# A nanobody against a SnoaL-like protein, from helix to strand

A tyrosine stood on one of the target's helices, with a phenylalanine, a leucine and an isoleucine nearby. This oily stretch, flanked by polar loops and a set of strands, formed the binding site on a SnoaL-like domain-containing protein from Cytophagales. The binder was a 125-residue nanobody.

Target sequence: MTTFLTGCTFVVLNPIKKFKSTKTMKTAKEIVMNYMQEVWVNRRVDAIDRYISPQTFIQHNPNLDNGREALKQFLPYLFGTIMPQGSWEVKRVIAENDLVVVHSLAVAASGHRGTAVVDIFRVDDNQIVEHWDLSHEVPDTTRSGNPIV

Starting nanobody: QVQLVESGGGVVQPGRSLRLSCAASGSINNIIKMGWYRQAPGKQRELVASITLFNDKTNYADSVKGRFTISRDNSKNTMYLQMNSLKPEDTAVYYCYARRFTGFGPEDDDDANYWGQGTQVTVSS

Structure prediction before any mutation:
């Protein structure tokens, strides 16, 4: 049989893929991962405005007020005074629905063991709107020999 | 560790002024808030004033608003409390404190604050 289906060019009559403006279909995980990379890993404090809602940012860290402006005031002090030669490394990212959990190693200075940090973010309408965190100093040893990061 | 040394206390008449100082030394790079507490005989220690170091936001007890001013000099790692229009009820031992940032620091104990030894302020005829 000659392929009777070769001529199903009915689909083909000059199919034109139109460019159209598409709204970005980003996951909560993608938003938070990009936020962590730009702001915390690369220390681009100005990038906060691309990721955190200007209307709502509910803060659960006991040292910070609500709102992205409070975070924008704190981060230059953190990066410039507290950890001027430090680093931030994302280890694990887990997401379910609108919640994203980020496990990181934050090191204040070269040669220090650092701090394990767990951040939880809630994302709404492609913007970060809520944040919790917990931390634990990286110990010299663990009973199992397995590191906490 | 952080060491805090207060100075400037004394005995003054009502309506006069005093200026307290708190000099900080040691591992001070992770301090995020400083301030003053006071304790009068037979009373609980109470917050007088505080200042957040990364944005200079201040907070005052209602009993001292408009009379006391907290400030700092970063070049000297020194915090000040200007106390104007002093009243007998301001008589107390005044303690400087400094709070460290605990989010990225080591978990060394349950106390995130460092305290000075206190300086006596007495307002009396």
């Amino acid at each position: 049989m000659t392929t009777f289906l070769t001529g199903c060019t009915f689909v083909v009559l000059n199919p034109i893929k139109k460019f159209k403006s598409t709204k970005t279909m980003k996951t909560a995980k993608e938003i938070v991962m990009n936020y962590m990379q730009e702001v915390w890993v690369n220390r681009r404090v100005d990038a906060i405005d691309r990721y955190i809602s200007p209307q709502t940012f509910i803060q659960h860290n006991p040292n910070l007020d609500n709102g992205r402006e409070a975070l924008k005031q704190f981060l230059p002090y953190l990066f410039g005074t507290i950890m001027p030669q430090g680093s931030w490394e994302v280890k694990r990212v887990i997401a379910e629905n609108d919640l994203v959990v980020v496990h990181s190693l934050a090191v204040a200075a070269s040669g220090h063991r650092g701090t394990a940090v767990v951040d939880i973010f809630r994302v709404d309408d492609n913007q970060i709107v809520e944040h919790w965190d917990l931390s634990h100093e990286v110990p010299d040893t663990t009973r199992s020999g397995n590191p906490i990061v | 560790q952080v060491q805090l040394v207060e100075s400037g206390g004394g005995v003054v008449q009502p309506g006069r002024s005093l200026r307290l100082s708190c000099a900080a030394s040691g591992s001070i790079n992770n301090i995020i808030k400083m301030g003053w507490y006071r304790q009068a005989p037979g009373k609980q220690r109470e917050l007088v004033a505080s200042i957040t170091l990364f944005n200079d936001k201040t907070n005052y007890a209602d009993s001292v608003k408009g009379r006391f001013t907290i400030s700092r000099d970063n070049s000297k790692n020194t915090m000040y409390l200007q106390m104007n229009s002093l009243k007998p009820e301001d008589t107390a031992v005044y303690y400087c404190y400094a709070r460290r940032f605990t989010g990225f620091g080591p978990e060394d104990d349950d106390d995130a604050n460092y305290w000075g030894q206190g300086t006596q302020v007495t307002v009396s005829s």

All structures and binding changes came from a computer model's assessment of each variant, not from measurements. Residues are numbered sequentially along each chain, without an antibody numbering scheme.

At the start, the nanobody's first two binding loops, CDR1 and CDR2, met that tyrosine, the target's Tyr77, while CDR3 laid phenylalanines on neighboring hydrophobic residues. Each step mutated the running best nanobody and was compared with it.

## The aromatic contacts of CDR2 and CDR3

Step 1 combined I31V, L53Y and F104P. The binder's Ile31 made a backbone hydrogen bond to target Tyr77, Leu53 grazed the same ring, and Phe104 lay against target Trp40, Leu78, Trp88 and Val117. Predicted affinity decreased, and the starting design stayed. Val31 and Tyr53 reproduced the old contacts, while Pro104 only brushed target Asp133. Lost packing or a stiffened loop may have contributed, but no mutation could be singled out.

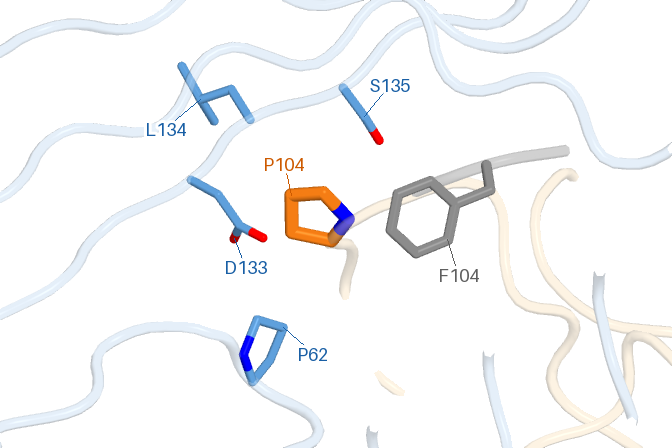
F104P near target Pro62, Asp133, Leu134 and Ser135, with the old binder overlaid on the new pose, the old side chain gray, the new one orange and the target blue. Only one of the repeated predictions is pictured each time, with dashes for its possible hydrogen bonds; only those that persist from model to model count as bonds in the text.

Step 2 tried F54Y and G105Y. The binder's Phe54 nestled among target Leu64, Gln73, Phe74 and Tyr77, while Gly105 had no lasting contact. The pair was predicted to be tolerated, without displacing the running best. Tyr54 kept the packing and hydrogen-bonded to the backbone of target Asn63. Tyr105 made only glancing contacts, and Phe104 left target Val117. The site apparently had room for a hydroxyl on the ring at 54.

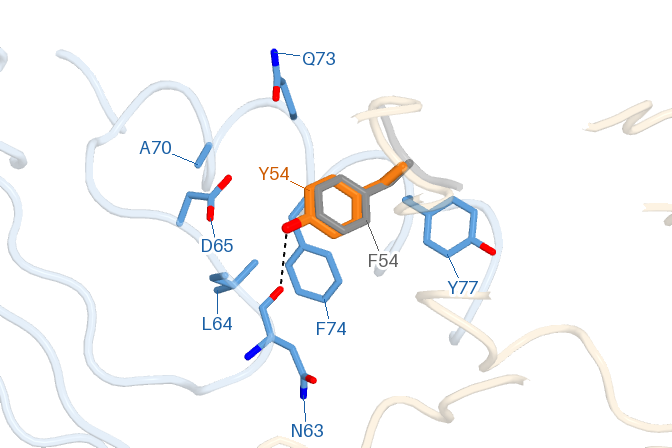
F54Y among target Asn63, Leu64, Gln73, Phe74 and Tyr77.

Step 3 made F104D alone, putting a charge in place of the ring that touched target Trp40, Leu78, Trp88 and Val117. Predicted affinity was essentially unchanged, and the mutation was not kept. Asp104 found no stable partner, and the binder's Asn55 stopped packing against target Gln73. For all its contacts, Phe104 seemed to add little in this design.

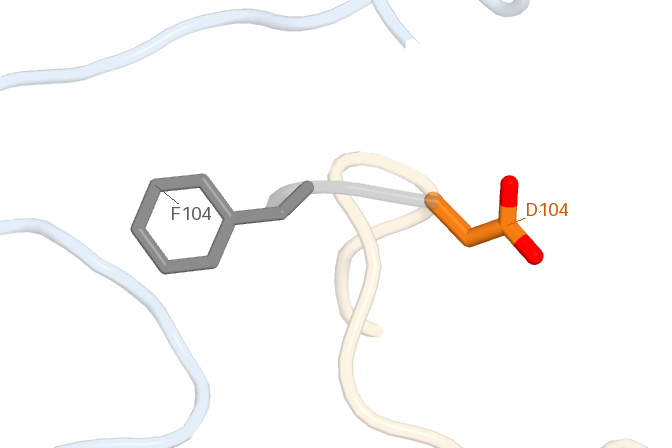
F104D, with the old binder overlaid on the new pose and no target residue near enough to draw.

Step 4 was F101L, shrinking a CDR3 side chain that rested on target Phe74, Leu78 and Ile82. This was predicted to be advantageous and became the running best. Leu101 held on to Phe74 and Ile82 but not Leu78. The binder's Gly103 gained a backbone hydrogen bond to target Thr115, while Phe104 lost target Val117. The smaller, still hydrophobic leucine probably let the loop settle against the strand.

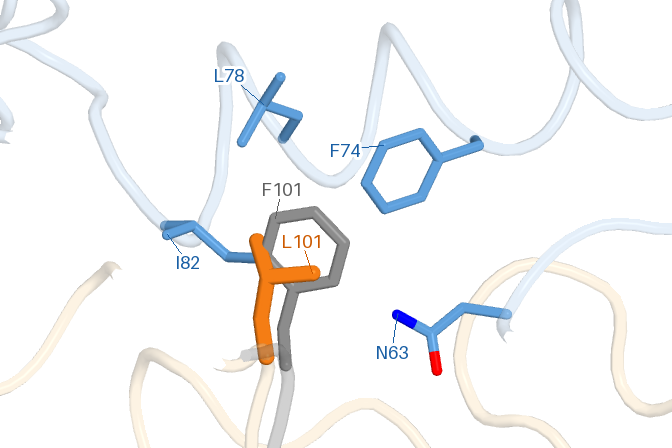
F101L beside target Phe74, Leu78 and Ile82.

Step 5 paired the reversal L101F with G105S and P106L. Leu101 had touched target Phe74 and Ile82, and the other two residues skimmed target Glu137. Predicted affinity fell, so Leu101 stayed. In a shifted pose, Phe101 regained target Leu78, Ser105 made a backbone hydrogen bond to target Ser135, and Leu106 met target Pro62, Asp133 and Leu134. Phe104 recovered old partners too, but the hydrogen bonds from Arg99 to target Asn63 and from Gly103 to target Thr115 vanished. The extra packing apparently did not make up for the rearrangement.

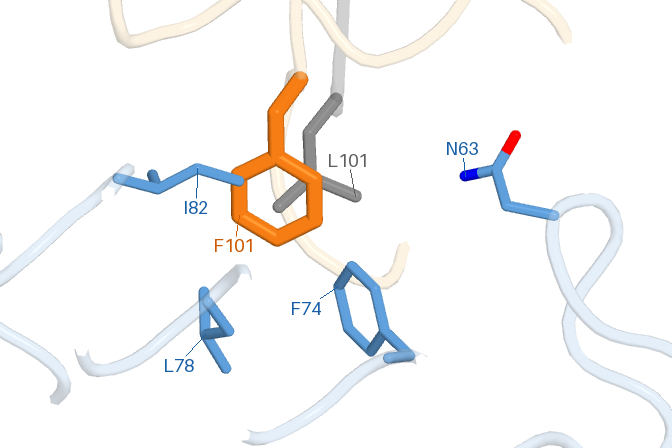
L101F beside target Asn63, Phe74, Leu78 and Ile82.

## Around Tyr77 and the Asn63 loop

Step 6 introduced F54M and R99Y, replacing the ring among target Leu64, Gln73, Phe74 and Tyr77 and the arginine hydrogen-bonded to target Asn63. The pair was predicted to be severely damaging and was dropped. Met54 reached only Phe74 and Tyr77, and Tyr99 leaned on Asn63 without bonding. The binder's Leu53 and Asn55 also lost their hold on the helix. A flexible methionine may have supported CDR2 less well than a ring, though R99Y could share the blame.

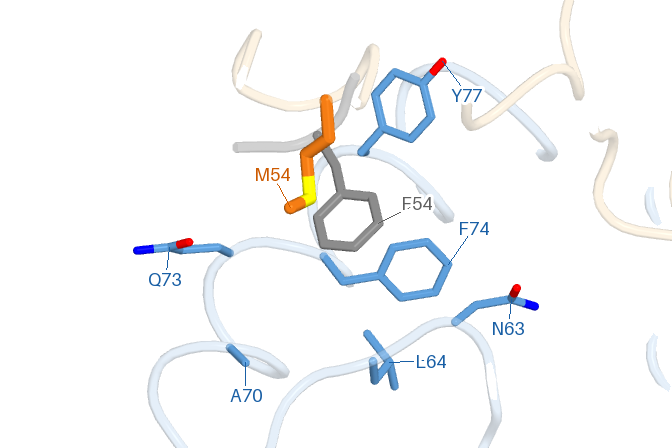
F54M among target Leu64, Gln73, Phe74 and Tyr77.

Step 7 brought I32N, L53N and F104D. The binder's Ile32 sat against target Asn63, Leu53 against target Tyr77, and Phe104 now against target Met83, Ala106 and Thr115. Predicted affinity dropped steeply, and the variant was discarded. The model could not place it reliably. F104D had been tolerated earlier, which cast suspicion on the two asparagines, although Phe104 had changed partners since then.

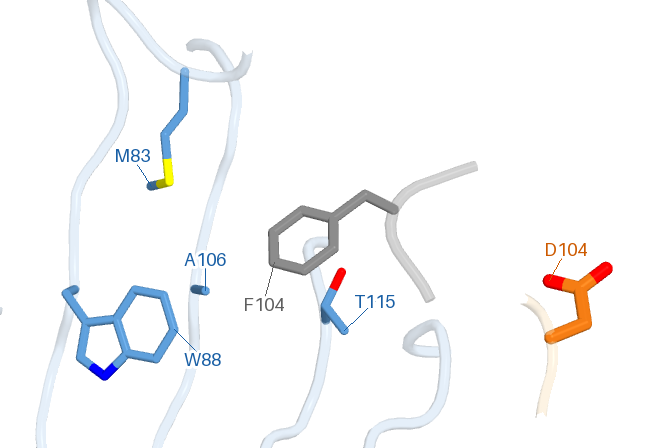
F104D near target Met83, Trp88, Ala106 and Thr115, overlaid on the earlier design's pose.

Step 8 tested I31W, L53I and K57W. Ile31 bonded to target Tyr77 through its backbone, Leu53 packed against that ring, and Lys57 formed a salt bridge with target Asp65. The set was predicted to be damaging and was not kept. Both Tyr77 contacts survived, and the binder gained packing on target Ile82 and Trp88, but Trp57 merely rested on Asp65. Losing the charge pair was a plausible cost.

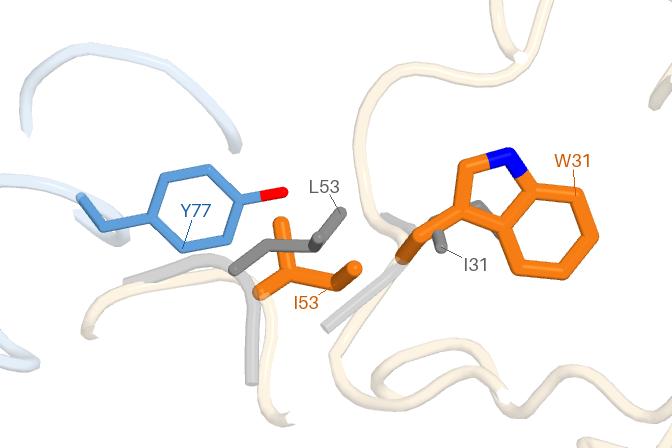
I31W and L53I next to target Tyr77.

## CDR3 along the strands

Step 9 made T102A and E107P, at binder residues that only brushed target Ser135 and Glu137, respectively. Predicted affinity increased, and both mutations joined the running best. Ala102 formed a backbone hydrogen bond to Ser135, and Pro107 packed against target Glu137 and Pro139. Removing a negative charge near Glu137 may have helped, as may a closer backbone approach at 102, but the two were not tested separately.

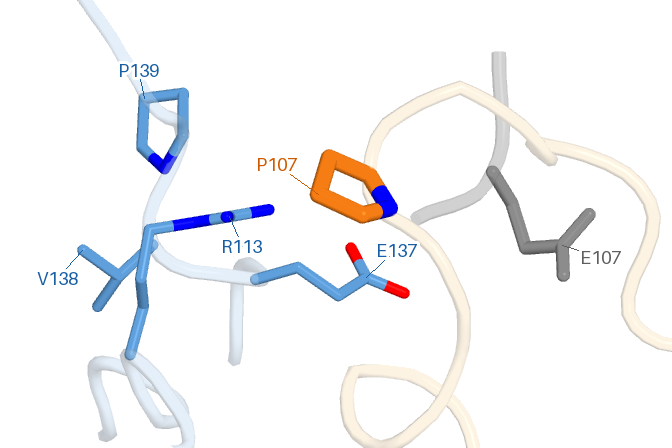
E107P near target Arg113, Glu137 and Pro139, with the old binder overlaid on the new pose.

Step 10 combined I31V, R99H and F104E. Ile31 had its backbone bond to target Tyr77, Arg99 now just grazed target Asn63, and Phe104 lay on target Leu78, Ile82, Ala106 and Thr115. A large decrease in predicted affinity ruled the variant out. Val31 kept its bond and His99 made one to Asn63, but Glu104 had only faint contacts, including target Glu137. Arg100 lost its salt bridge to Glu137, and Ala102 its bond to Ser135. Charge repulsion might have unsettled the loop in this newer arrangement.

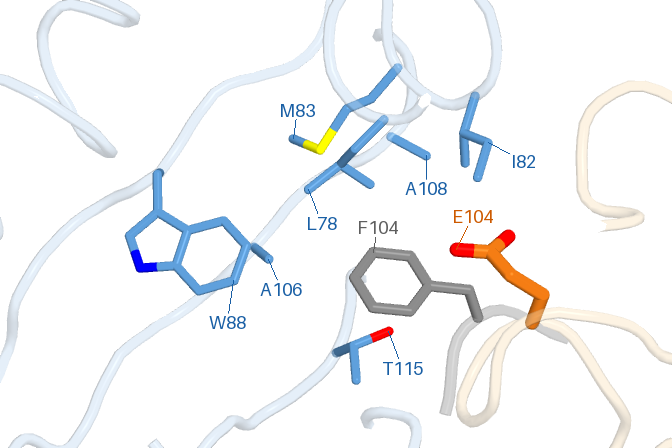
F104E near target Leu78, Ile82, Ala106 and Thr115.

## The CDR1 and CDR2 side of the site

Step 11 tried N29L, I32T and L53A. The binder's Asn29 lightly touched target Tyr77, Thr81 and Ile82, while Ile32 and Leu53 packed on target Asn63 and Tyr77. The combination was predicted to be highly damaging and was set aside. No dependable pose emerged. As in step 7, positions 32 and 53 had both lost hydrophobic bulk, suggesting that at least one needed it.

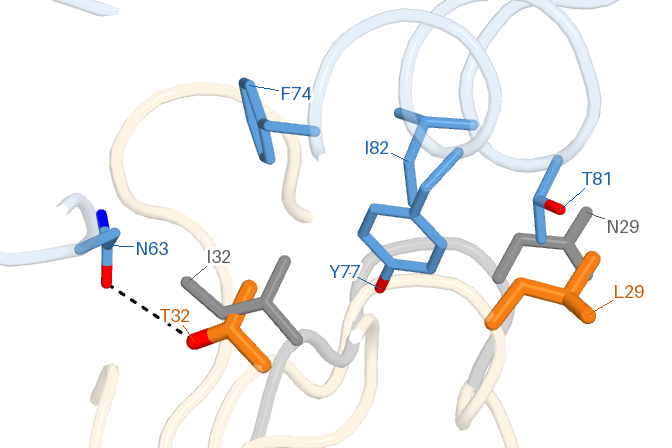
N29L and I32T near target Asn63, Phe74, Tyr77, Thr81 and Ile82.

Step 12 introduced L53E, K57D and P106L. Leu53 lay on target Tyr77, Lys57 paired with target Asp65, and Pro106 skimmed target Glu137. Predicted affinity fell sharply, leaving the running best in place. The binding position was too uncertain to read contacts from. In the old pose, however, one new acid would have faced an aromatic ring and the other a like charge, both likely poor matches.

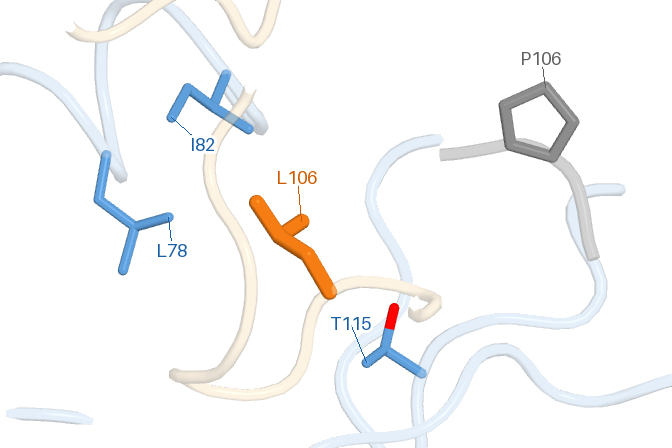
P106L near target Leu78, Ile82 and Thr115, overlaid on the earlier design's pose.

Step 13 made I31L, I32K and K57R, at the binder's contacts with target Tyr77, Asn63 and Asp65, respectively. These were predicted to be strongly damaging and were not retained. Again there was no trustworthy pose. Two swaps were conservative, so the charge introduced at 32 was the likeliest, though unproven, cause.

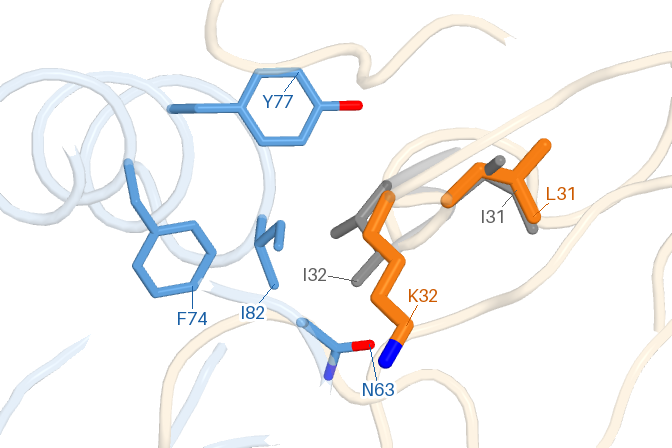
I32K and I31L near target Asn63, Phe74, Tyr77 and Ile82, overlaid on the earlier design's pose.

## Between the Thr115 strand and the helix

Step 14 was G103Q alone, adding a side chain where the binder's backbone bonded to target Thr115. It was predicted to be tolerated, and the running best stood. Gln103 kept the bond and packed against Thr115, while Phe104 gained target Met83 and Trp88. In exchange, the binder lost its Glu137 salt bridge, its Ser135 bond and Leu101's contact with Ile82. Gains and losses seemed to cancel.

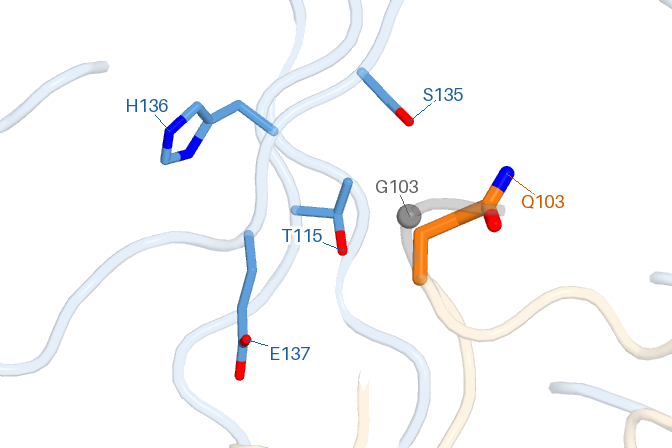
G103Q beside target Thr115, Ser135, His136 and Glu137.

Step 15 installed tyrosines through I32Y, F54Y and F104Y. Ile32 had touched target Asn63, Phe54 the pocket beside target Tyr77, and Phe104 the patch around target Ala106. Predicted affinity decreased greatly, and none was kept. The model found no convincing placement. Since Tyr54 had been accommodated in step 2, crowding at 32 or 104 seemed the likelier explanation.

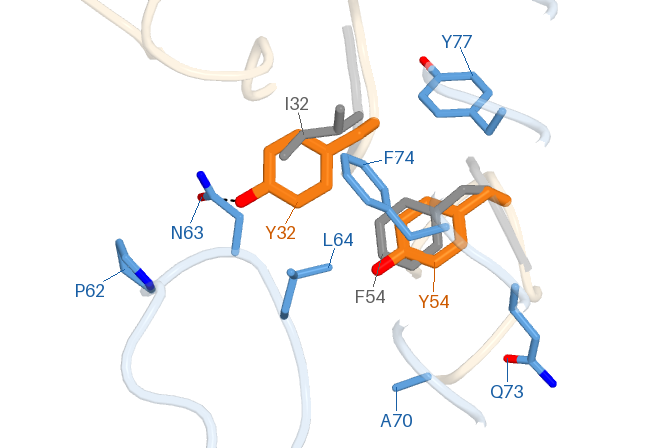
F54Y and I32Y near target Asn63, Leu64, Gln73, Phe74 and Tyr77.

Step 16 combined N30Y, I31L and G103Y. Asn30 grazed target Ile82, while Ile31 and Gly103 made backbone bonds to target Tyr77 and Thr115. The trio was predicted to be advantageous and became the running best. Both bonds persisted, Tyr30 packed on Ile82, and Tyr103 spread over target Ser135, His136 and Glu137. The binder also gained packing on Thr81 and Trp88 and a backbone bond to His112, but lost the Glu137 salt bridge, the Ser135 bond and Phe104's contact with Leu78. The new rings plausibly covered enough surface to outweigh those losses.

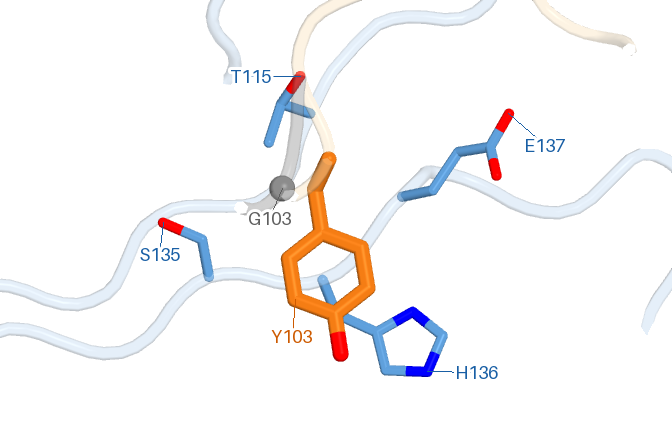
G103Y beside target Thr115, Ser135, His136 and Glu137.

Step 17 tried L31K, F54L and P107T. Leu31 bonded to target Tyr77, Phe54 filled its usual pocket, and Pro107 now rested on target His112. The set was predicted to be very damaging and was rejected. Without a reliable pose the cause stayed open, although removing the ring at 54 echoed step 6.

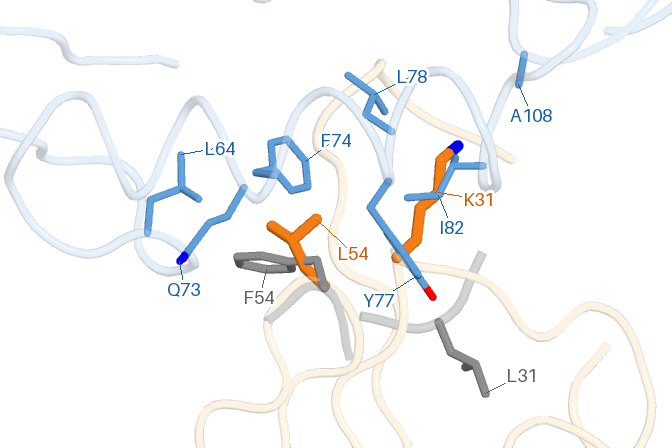
F54L and L31K near target Leu64, Gln73, Phe74 and Tyr77, overlaid on the earlier design's pose.

## What this target wants

The best design overall came from step 16 and carried N30Y, I31L, F101L, T102A, G103Y and E107P. Its interface was modelled confidently, and its predicted affinity was far above that of the start.

Final nanobody: QVQLVESGGGVVQPGRSLRLSCAASGSINYLIKMGWYRQAPGKQRELVASITLFNDKTNYADSVKGRFTISRDNSKNTMYLQMNSLKPEDTAVYYCYARRLAYFGPPDDDDANYWGQGTQVTVSS

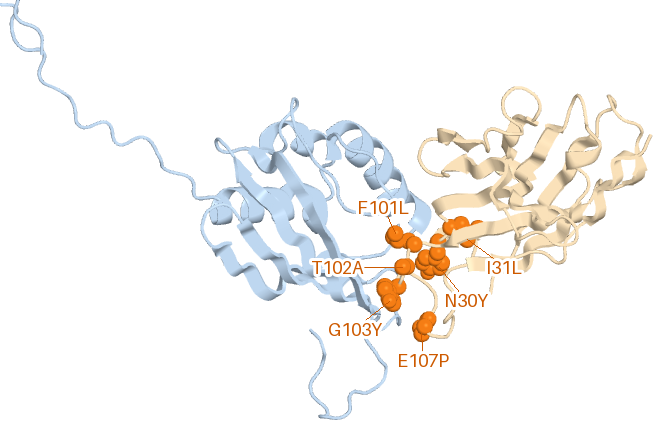
The final complex, with the target pale blue, the binder pale orange and side chains that differ from the start as orange spheres.

On the helix side, the predictions favored an aromatic ring at binder position 54, leucine at 53 against target Tyr77, isoleucine at 32 against target Asn63, and lysine at 57 opposite target Asp65. Asn55 and Arg99 supplied hydrogen bonds to target Gln73 and Asn63. Position 31 bonded through its backbone and did so with several hydrophobic side chains. Most of these preferences were inferred from combined mutations.

In CDR3, the clearest predicted preference was leucine over phenylalanine at 101, against target Phe74 and Ile82. Alanine at 102 and proline at 107 were favored as a pair, and tyrosines at 30 and 103 in combination with Leu31. Phe104 stayed, though it was dispensable in the starting design.

The predictions argued against trading Ile32 or Leu53 for small or charged residues, removing the ring at 54, or giving up the positive charge at 57. They also hinted at keeping acids away from target Glu137, which still had the binder's Asp110 close by in the final design.